Designing a nanobody against a protostome peptidylprolyl isomerase

The surface that the nanobody covers on this peptidylprolyl isomerase from Protostomia is a pocket of aromatic and aliphatic side chains. Lysines, arginines and acidic residues line part of its rim, and a loop carrying histidine and proline borders another part.

Target sequence: MGVEVETICAGDGSTFPKTGQTVSVHYTGTLTNGTKFDSSRDRGKPFKFRIGKGEVIKGWDVGVAQMSVGQRAKLTCSPDFAYGSRGHPGVIPPNATLIFDVELLGLE

Starting nanobody (VHH): QVQLQESGGGLVQPGGSLRLSCAASGTESVDGVMGWYRQAPGKERELVASITSEGRLYYAESVEGRFTISRDNVKNTLYLQMNSLKPEDTAMYYCRDLMKGSWGQGTQVTVSS

The two are predicted to dock like this:
């Protein structure tokens, strides 16, 4: 099943994203071998997107929706919930499972 | 509504050059993993150049040595310098952040005599 959410630090347990809301996160993405491919933390700016609208990979639309504000979680996304058989040449291999350390900072 | 805007396309003769721009606004930026894609008539969209946050570069074999991806984080703009253009480079060109899935309108590049 496309995305597994494992809590690292609990959120408030009550404020969850609804479809169409803009969410603000920090994330670090790695391949299963530990190689980091991207991180908003390295850039020092939160990443924002509208949840449930296909603005991001499916693993995030599904996985971040299960997080409450303040939660930090490990999202393990299967290829079909990430970049599939195409990947992103030079960065994401074909059929890659991706691991994201995601912190839900807020909603707008 | 569109937060990445491609520009700089046009009609050029074979052997010519163009410089494409991709300006980010709003919550968009070009400091992540960025790519330039193209779609020729009747073909699937393909990645032609990519740059990581650390500056590592990727080029499709068909464009290597002729195209150069770069960015200016102060201007929040991604560039594609296209030299020695060939008719087969004719396509709609798009820029995109690895993490975002939406596509803009793109900028048309047409290479013909």

Numbering runs sequentially along each chain, with no antibody scheme. At the start, the binder's CDR3 places Leu98 and Met99 in the pocket, its CDR1 residue Asp31 pairs with target Arg43 and Lys45, and its framework and CDR2 meet target His88 and Pro89. All structures and outcomes here come from computation, not experiment. Each candidate is made from the running best and compared with it.

1. Problem: What do T52N in CDR2 and K100H and G101L in CDR3 do together? Solution: The candidate is predicted to bind better and becomes the running best. Binder Leu101 keeps glycine's backbone hydrogen bond with target Glu55 and adds packing against Glu55, Val56 and Ile57. Binder His100 still meets target Phe47 and Lys48 but leaves Phe49, while binder Asn52 has no steady contact. Covering nonpolar surface with leucine plausibly helps, though no change is isolated.

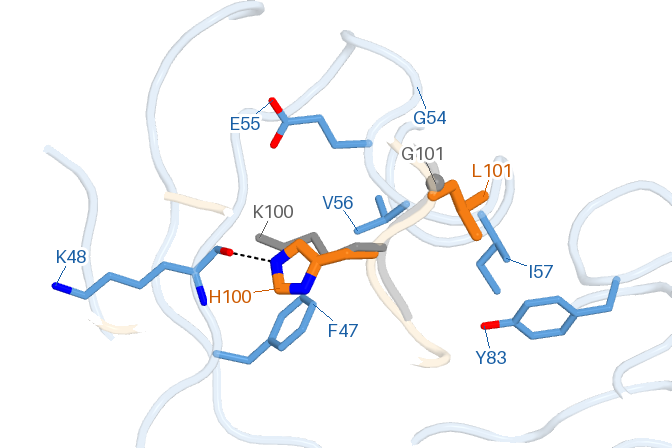
K100H and G101L near target Phe47, Glu55, Val56 and Ile57, with old side chains gray, new ones orange and target residues blue. Dashes in these pictures mark polar contacts in a single prediction; the text counts only contacts that most of the models share.

2. Problem: How does H100L in CDR3 fare? Solution: It is predicted to be neutral and is not kept. Leucine rests on target Phe47 as histidine does, but lacks the hydrogen bond to the target's Lys48 backbone, suggesting that this bond contributes little.

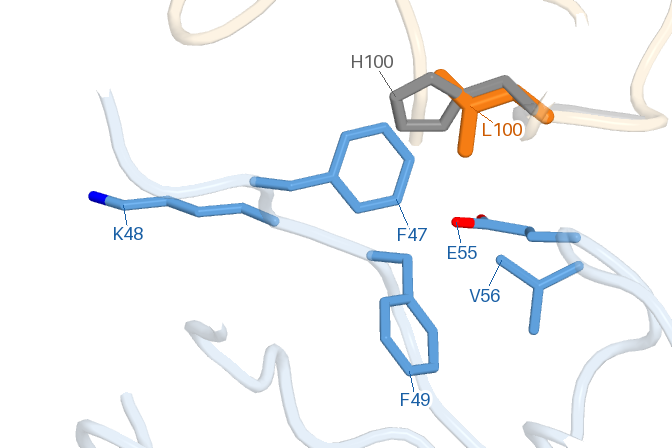
H100L beside target Phe47, Lys48 and Phe49.

3. Problem: What follows from L101W in CDR3? Solution: The change is computed to be unfavorable, so leucine stays. Tryptophan retains the contacts with target Glu55, Val56 and Ile57 and also reaches Tyr83. The contacts do not explain the setback, though the bulky ring may fit less comfortably.

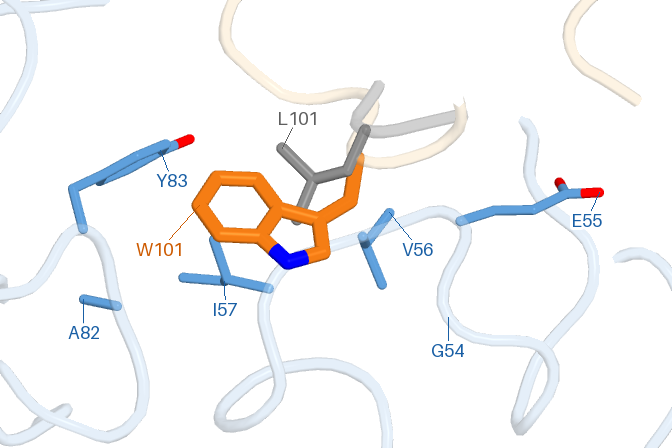
L101W among target Glu55, Val56, Ile57 and Tyr83.

4. Problem: What is the effect of S29T in CDR1? Solution: Predicted binding is about the same, and the running best stands. Serine only grazes target Lys45, whereas threonine packs against it. A little more contact with this flexible side chain seems to be worth little.

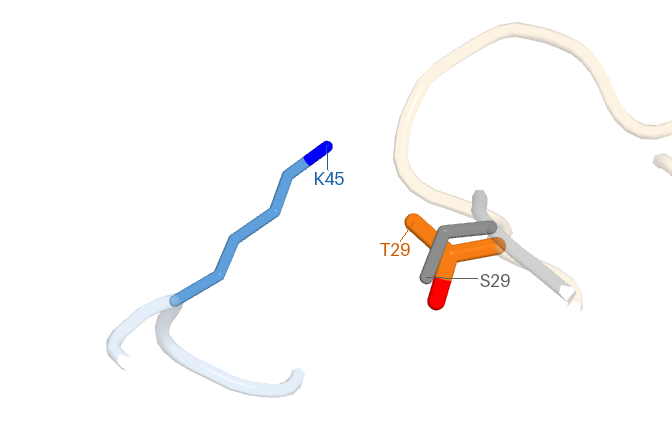
S29T next to target Lys45.

5. Problem: And S29G, at the same position? Solution: This too is predicted to be neutral and is left behind. Glycine brushes target Lys45 as lightly as serine does, which suggests that the serine side chain does little at the interface.

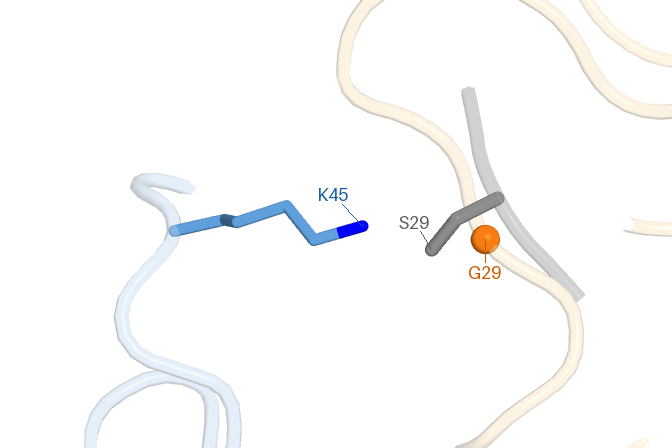
S29G next to target Lys45.

6. Problem: What happens with S50R in CDR2? Solution: The candidate is predicted to bind worse and is dropped. Serine's hydrogen bond to target His88 gives way to arginine's bonds with the target backbone at Pro89 and Gly90, plus contact with Val91. Binder Leu47 also leaves target His88, so a small side chain may be what lets this histidine sit snugly.

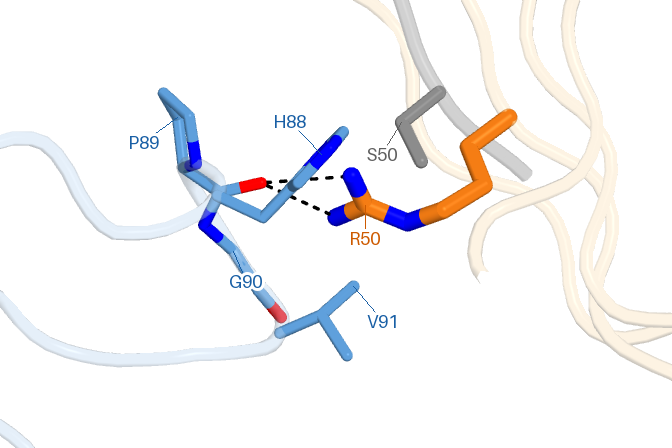
S50R along target His88, Pro89, Gly90 and Val91.

7. Problem: How does S29D in CDR1 compare? Solution: It is predicted to be beneficial and is carried forward. Aspartate turns a marginal contact with target Lys45 into a salt bridge. Charge is the likely reason, since serine, threonine and glycine perform alike. The pose also shifts: binder Val33 gains a backbone hydrogen bond to target Asp38, while binder Glu44 loses its salt bridge with target Arg86.

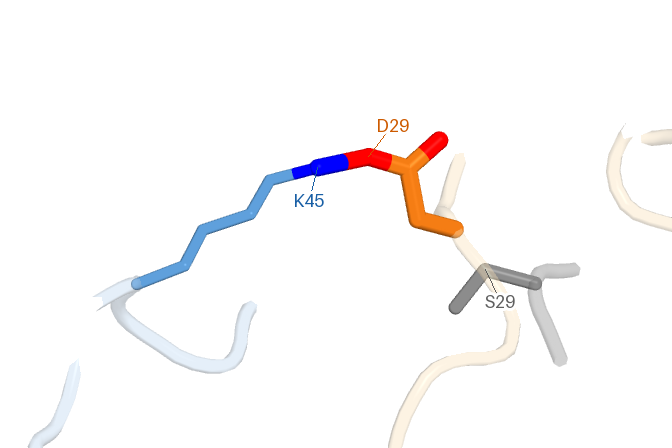
S29D by target Lys45, with the old binder laid onto the new pose.

8. Problem: What does S53R in CDR2 do? Solution: It is computed to be unfavorable, and serine remains. Serine hydrogen-bonds to target Asp38 and Arg43, and arginine trades these bonds for a salt bridge with target Asp42. The pose moves, and binder Asp31 loses its bridges to target Arg43 and Lys45. One new ion pair apparently cannot replace this network.

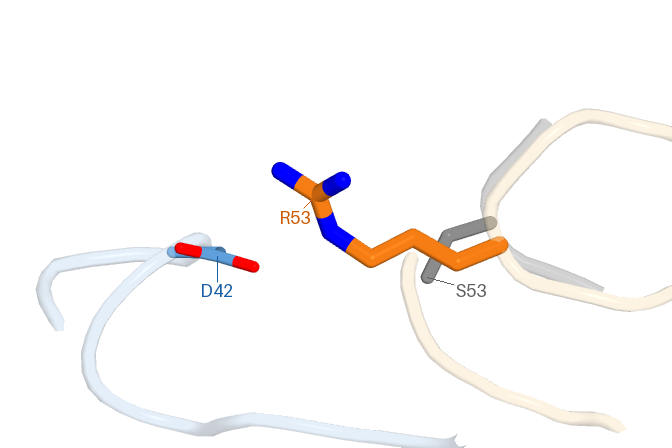
S53R by target Asp42, with the old binder laid onto the new pose.

9. Problem: What comes of E28W and G35K in CDR1 with R56F in CDR2? Solution: The candidate is predicted to bind far worse and is discarded. Binder Trp28 loses glutamate's contact with target Lys48, and binder Phe56, like the arginine before it, hardly meets the target. Binder Lys35 packs and hydrogen-bonds with target His88, which glycine only skims, while binder Tyr37 and Leu47 stop packing there in a shifted pose. Crowding around the histidine is possible, but the three changes cannot be separated.

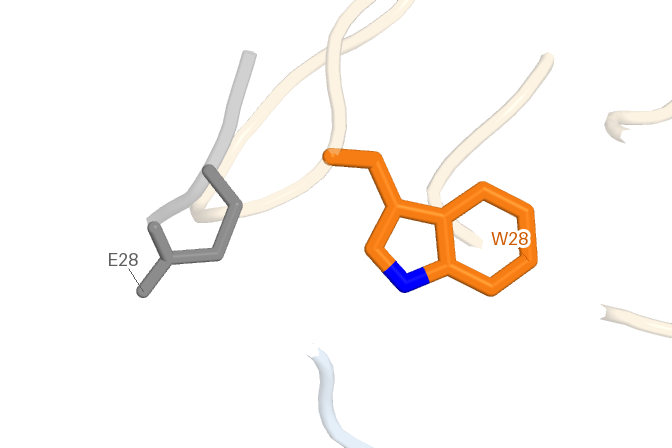
E28W, with the old binder laid onto the new pose and no target residue close enough to draw.

10. Problem: How does R96Q in CDR3 turn out? Solution: It is predicted to be strongly deleterious, so arginine is retained. Arginine hydrogen-bonds to the backbone of target Gly87, whereas glutamine finds no lasting partner. The longer side chain probably anchors this target loop.

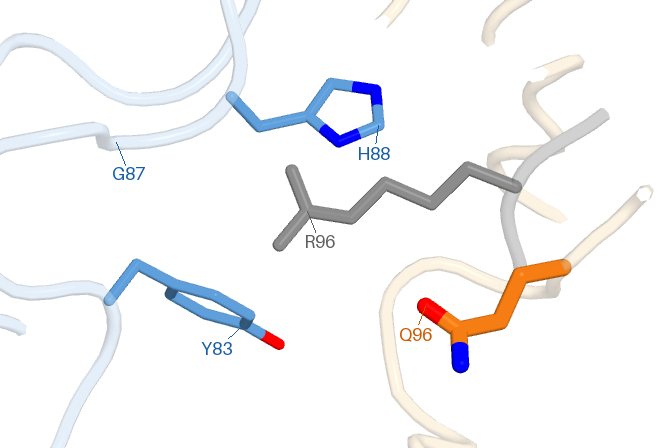
R96Q near target Tyr83, Gly87 and His88.

11. Problem: What about G32L in CDR1 with L98Y and L101A in CDR3? Solution: The set is computed to be highly unfavorable and is not adopted. Beforehand, binder Gly32 lies just within reach of target Tyr27, Asp38 and Arg43, and both binder leucines lean on target Tyr83 and other pocket residues. The new complex cannot be placed reliably, so its contacts offer no explanation and no single change can be blamed.

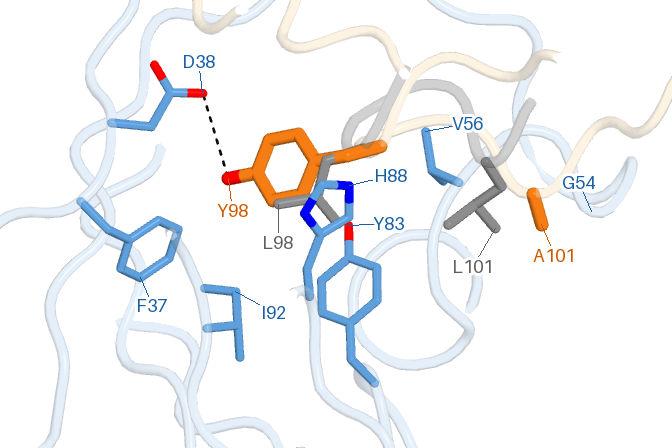
L98Y and L101A with target Phe37, Val56, Tyr83 and His88.

12. Problem: What results from M99E in CDR3? Solution: Predicted binding is far worse, and methionine stays. Methionine nestles against target Tyr27, Phe47 and Trp60. Glutamate loses the Trp60 contact and brings a negative charge near target Asp38. Burying a carboxylate among aromatic rings, beside another acid, is the likely cost.

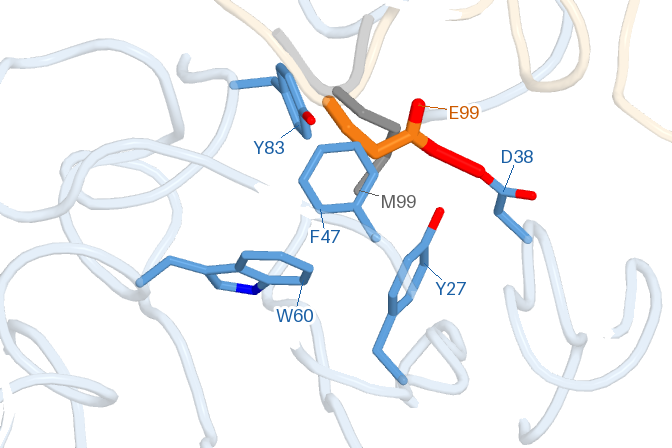
M99E among target Tyr27, Asp38, Phe47 and Trp60.

13. Problem: How does Y58T in CDR2 fare? Solution: The candidate is predicted to bind far worse and is set aside. The tyrosine lies against target Gly90 and Val91, while threonine scarcely reaches Gly90. Binder Asn52 also loses a hydrogen bond to the target's Phe37 backbone. A large side chain seems necessary to span the gap to the loop.

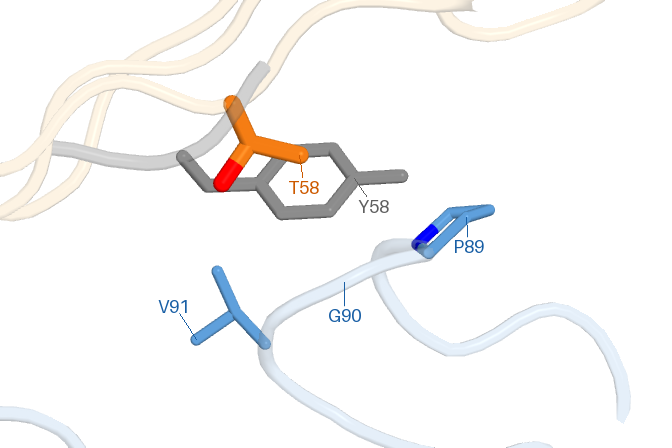
Y58T beside target Pro89, Gly90 and Val91.

14. Problem: What is the effect of E28A in CDR1? Solution: It is predicted to be deleterious, so glutamate remains. Alanine gives up the packing against target Lys48, and binder Asp31 loses its salt bridge with target Lys45. Glutamate may help seat CDR1 on this basic rim, a contact that tryptophan also misses in candidate 9.

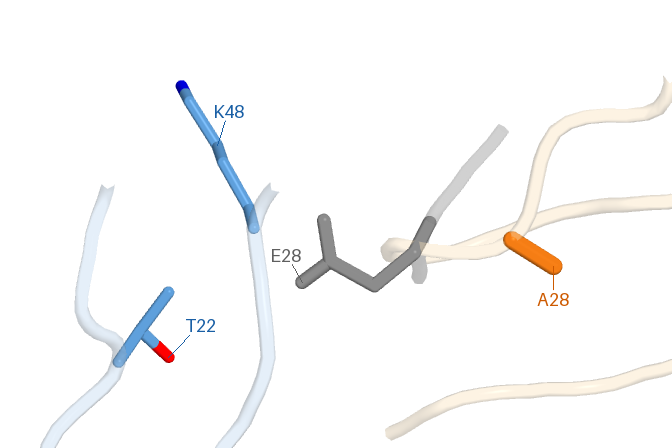
E28A near target Thr22 and Lys48.

15. Problem: What follows from V33I in CDR1? Solution: The change is computed to be favorable and joins the running best. Isoleucine preserves valine's packing and backbone hydrogen bond with target Asp38 and also reaches target His88. Binder Ser53 gains a hydrogen bond to the target's Ser39 backbone. The extra carbon probably fills a small gap.

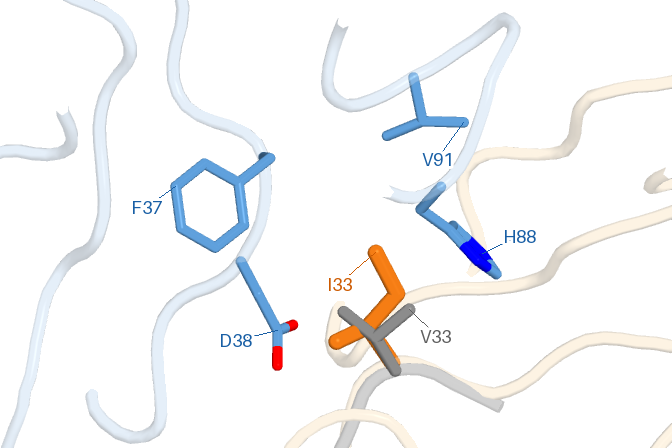
V33I among target Phe37, Asp38, His88 and Val91.

16. Problem: What do D29Y in CDR1, E54K in CDR2 and L98Y in CDR3 do together? Solution: The candidate is predicted to bind far worse, leaving the running best in place. Binder Tyr29 touches target Lys45 without aspartate's salt bridge. Binder Lys54 has no stable contact, losing glutamate's bridge to target Lys36 along with its like-charge approach to Asp42. Binder Tyr98 keeps leucine's contacts and adds target Phe37, Asp38 and Val91. The lost ion pairs may outweigh these gains, or tyrosine may crowd the pocket, but L98Y is never tested alone.

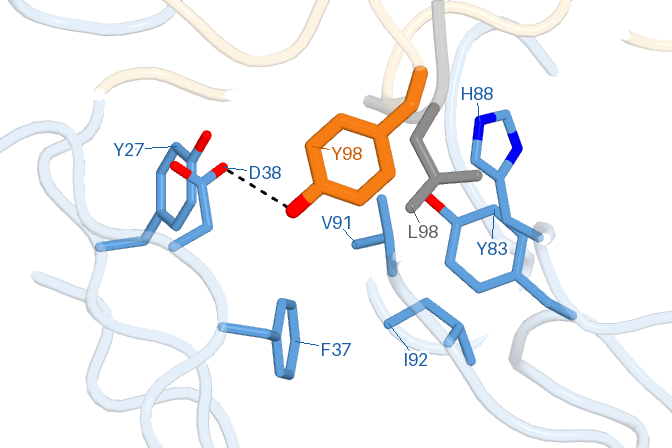
L98Y among target Phe37, Asp38, Tyr83, His88 and Val91.

The overall best is candidate 15, which carries S29D, V33I, T52N, K100H and G101L. It is predicted to bind far better than the start, and its interface is modelled with confidence.

Final sequence: QVQLQESGGGLVQPGGSLRLSCAASGTEDVDGIMGWYRQAPGKERELVASINSEGRLYYAESVEGRFTISRDNVKNTLYLQMNSLKPEDTAMYYCRDLMHLSWGQGTQVTVSS

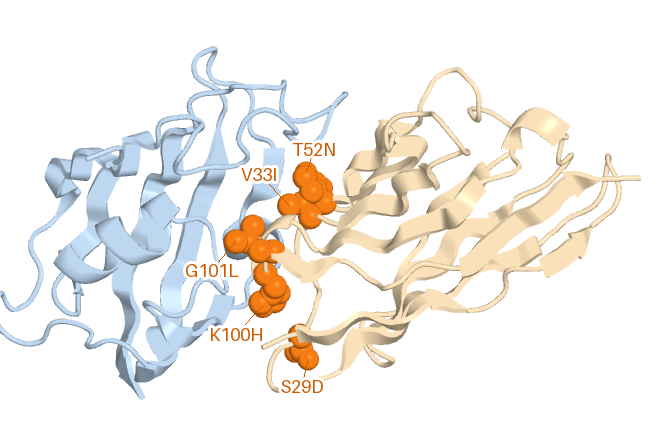
The whole final complex, with the target pale blue, the binder pale orange and side chains that differ from the start as orange spheres.

In this target's pocket, the predictions favor hydrophobic CDR3 side chains of moderate size: binder Met99 against target Tyr27, Phe47 and Trp60, and binder Leu101 against target Val56 and Ile57. Binder Leu98 accompanies them on target Tyr83, and binder position 100 accepts histidine or leucine. Along the target loop from Gly87 to Val91, they favor a binder with a long hydrogen-bond donor in Arg96, a broad ring in Tyr58, a small polar Ser50 and a branched Ile33. On the charged rim, they favor binder Glu28 and Asp29 facing target Lys48 and Lys45, with a compact binder Ser53 bonding to target Asp38 and Arg43.

The predictions argue against an acid at binder position 99, tryptophan at 101, arginine at 50 or 53, and shorter side chains at 28, 58 or 96. Added contacts alone are a poor guide, especially when they displace existing hydrogen bonds and salt bridges.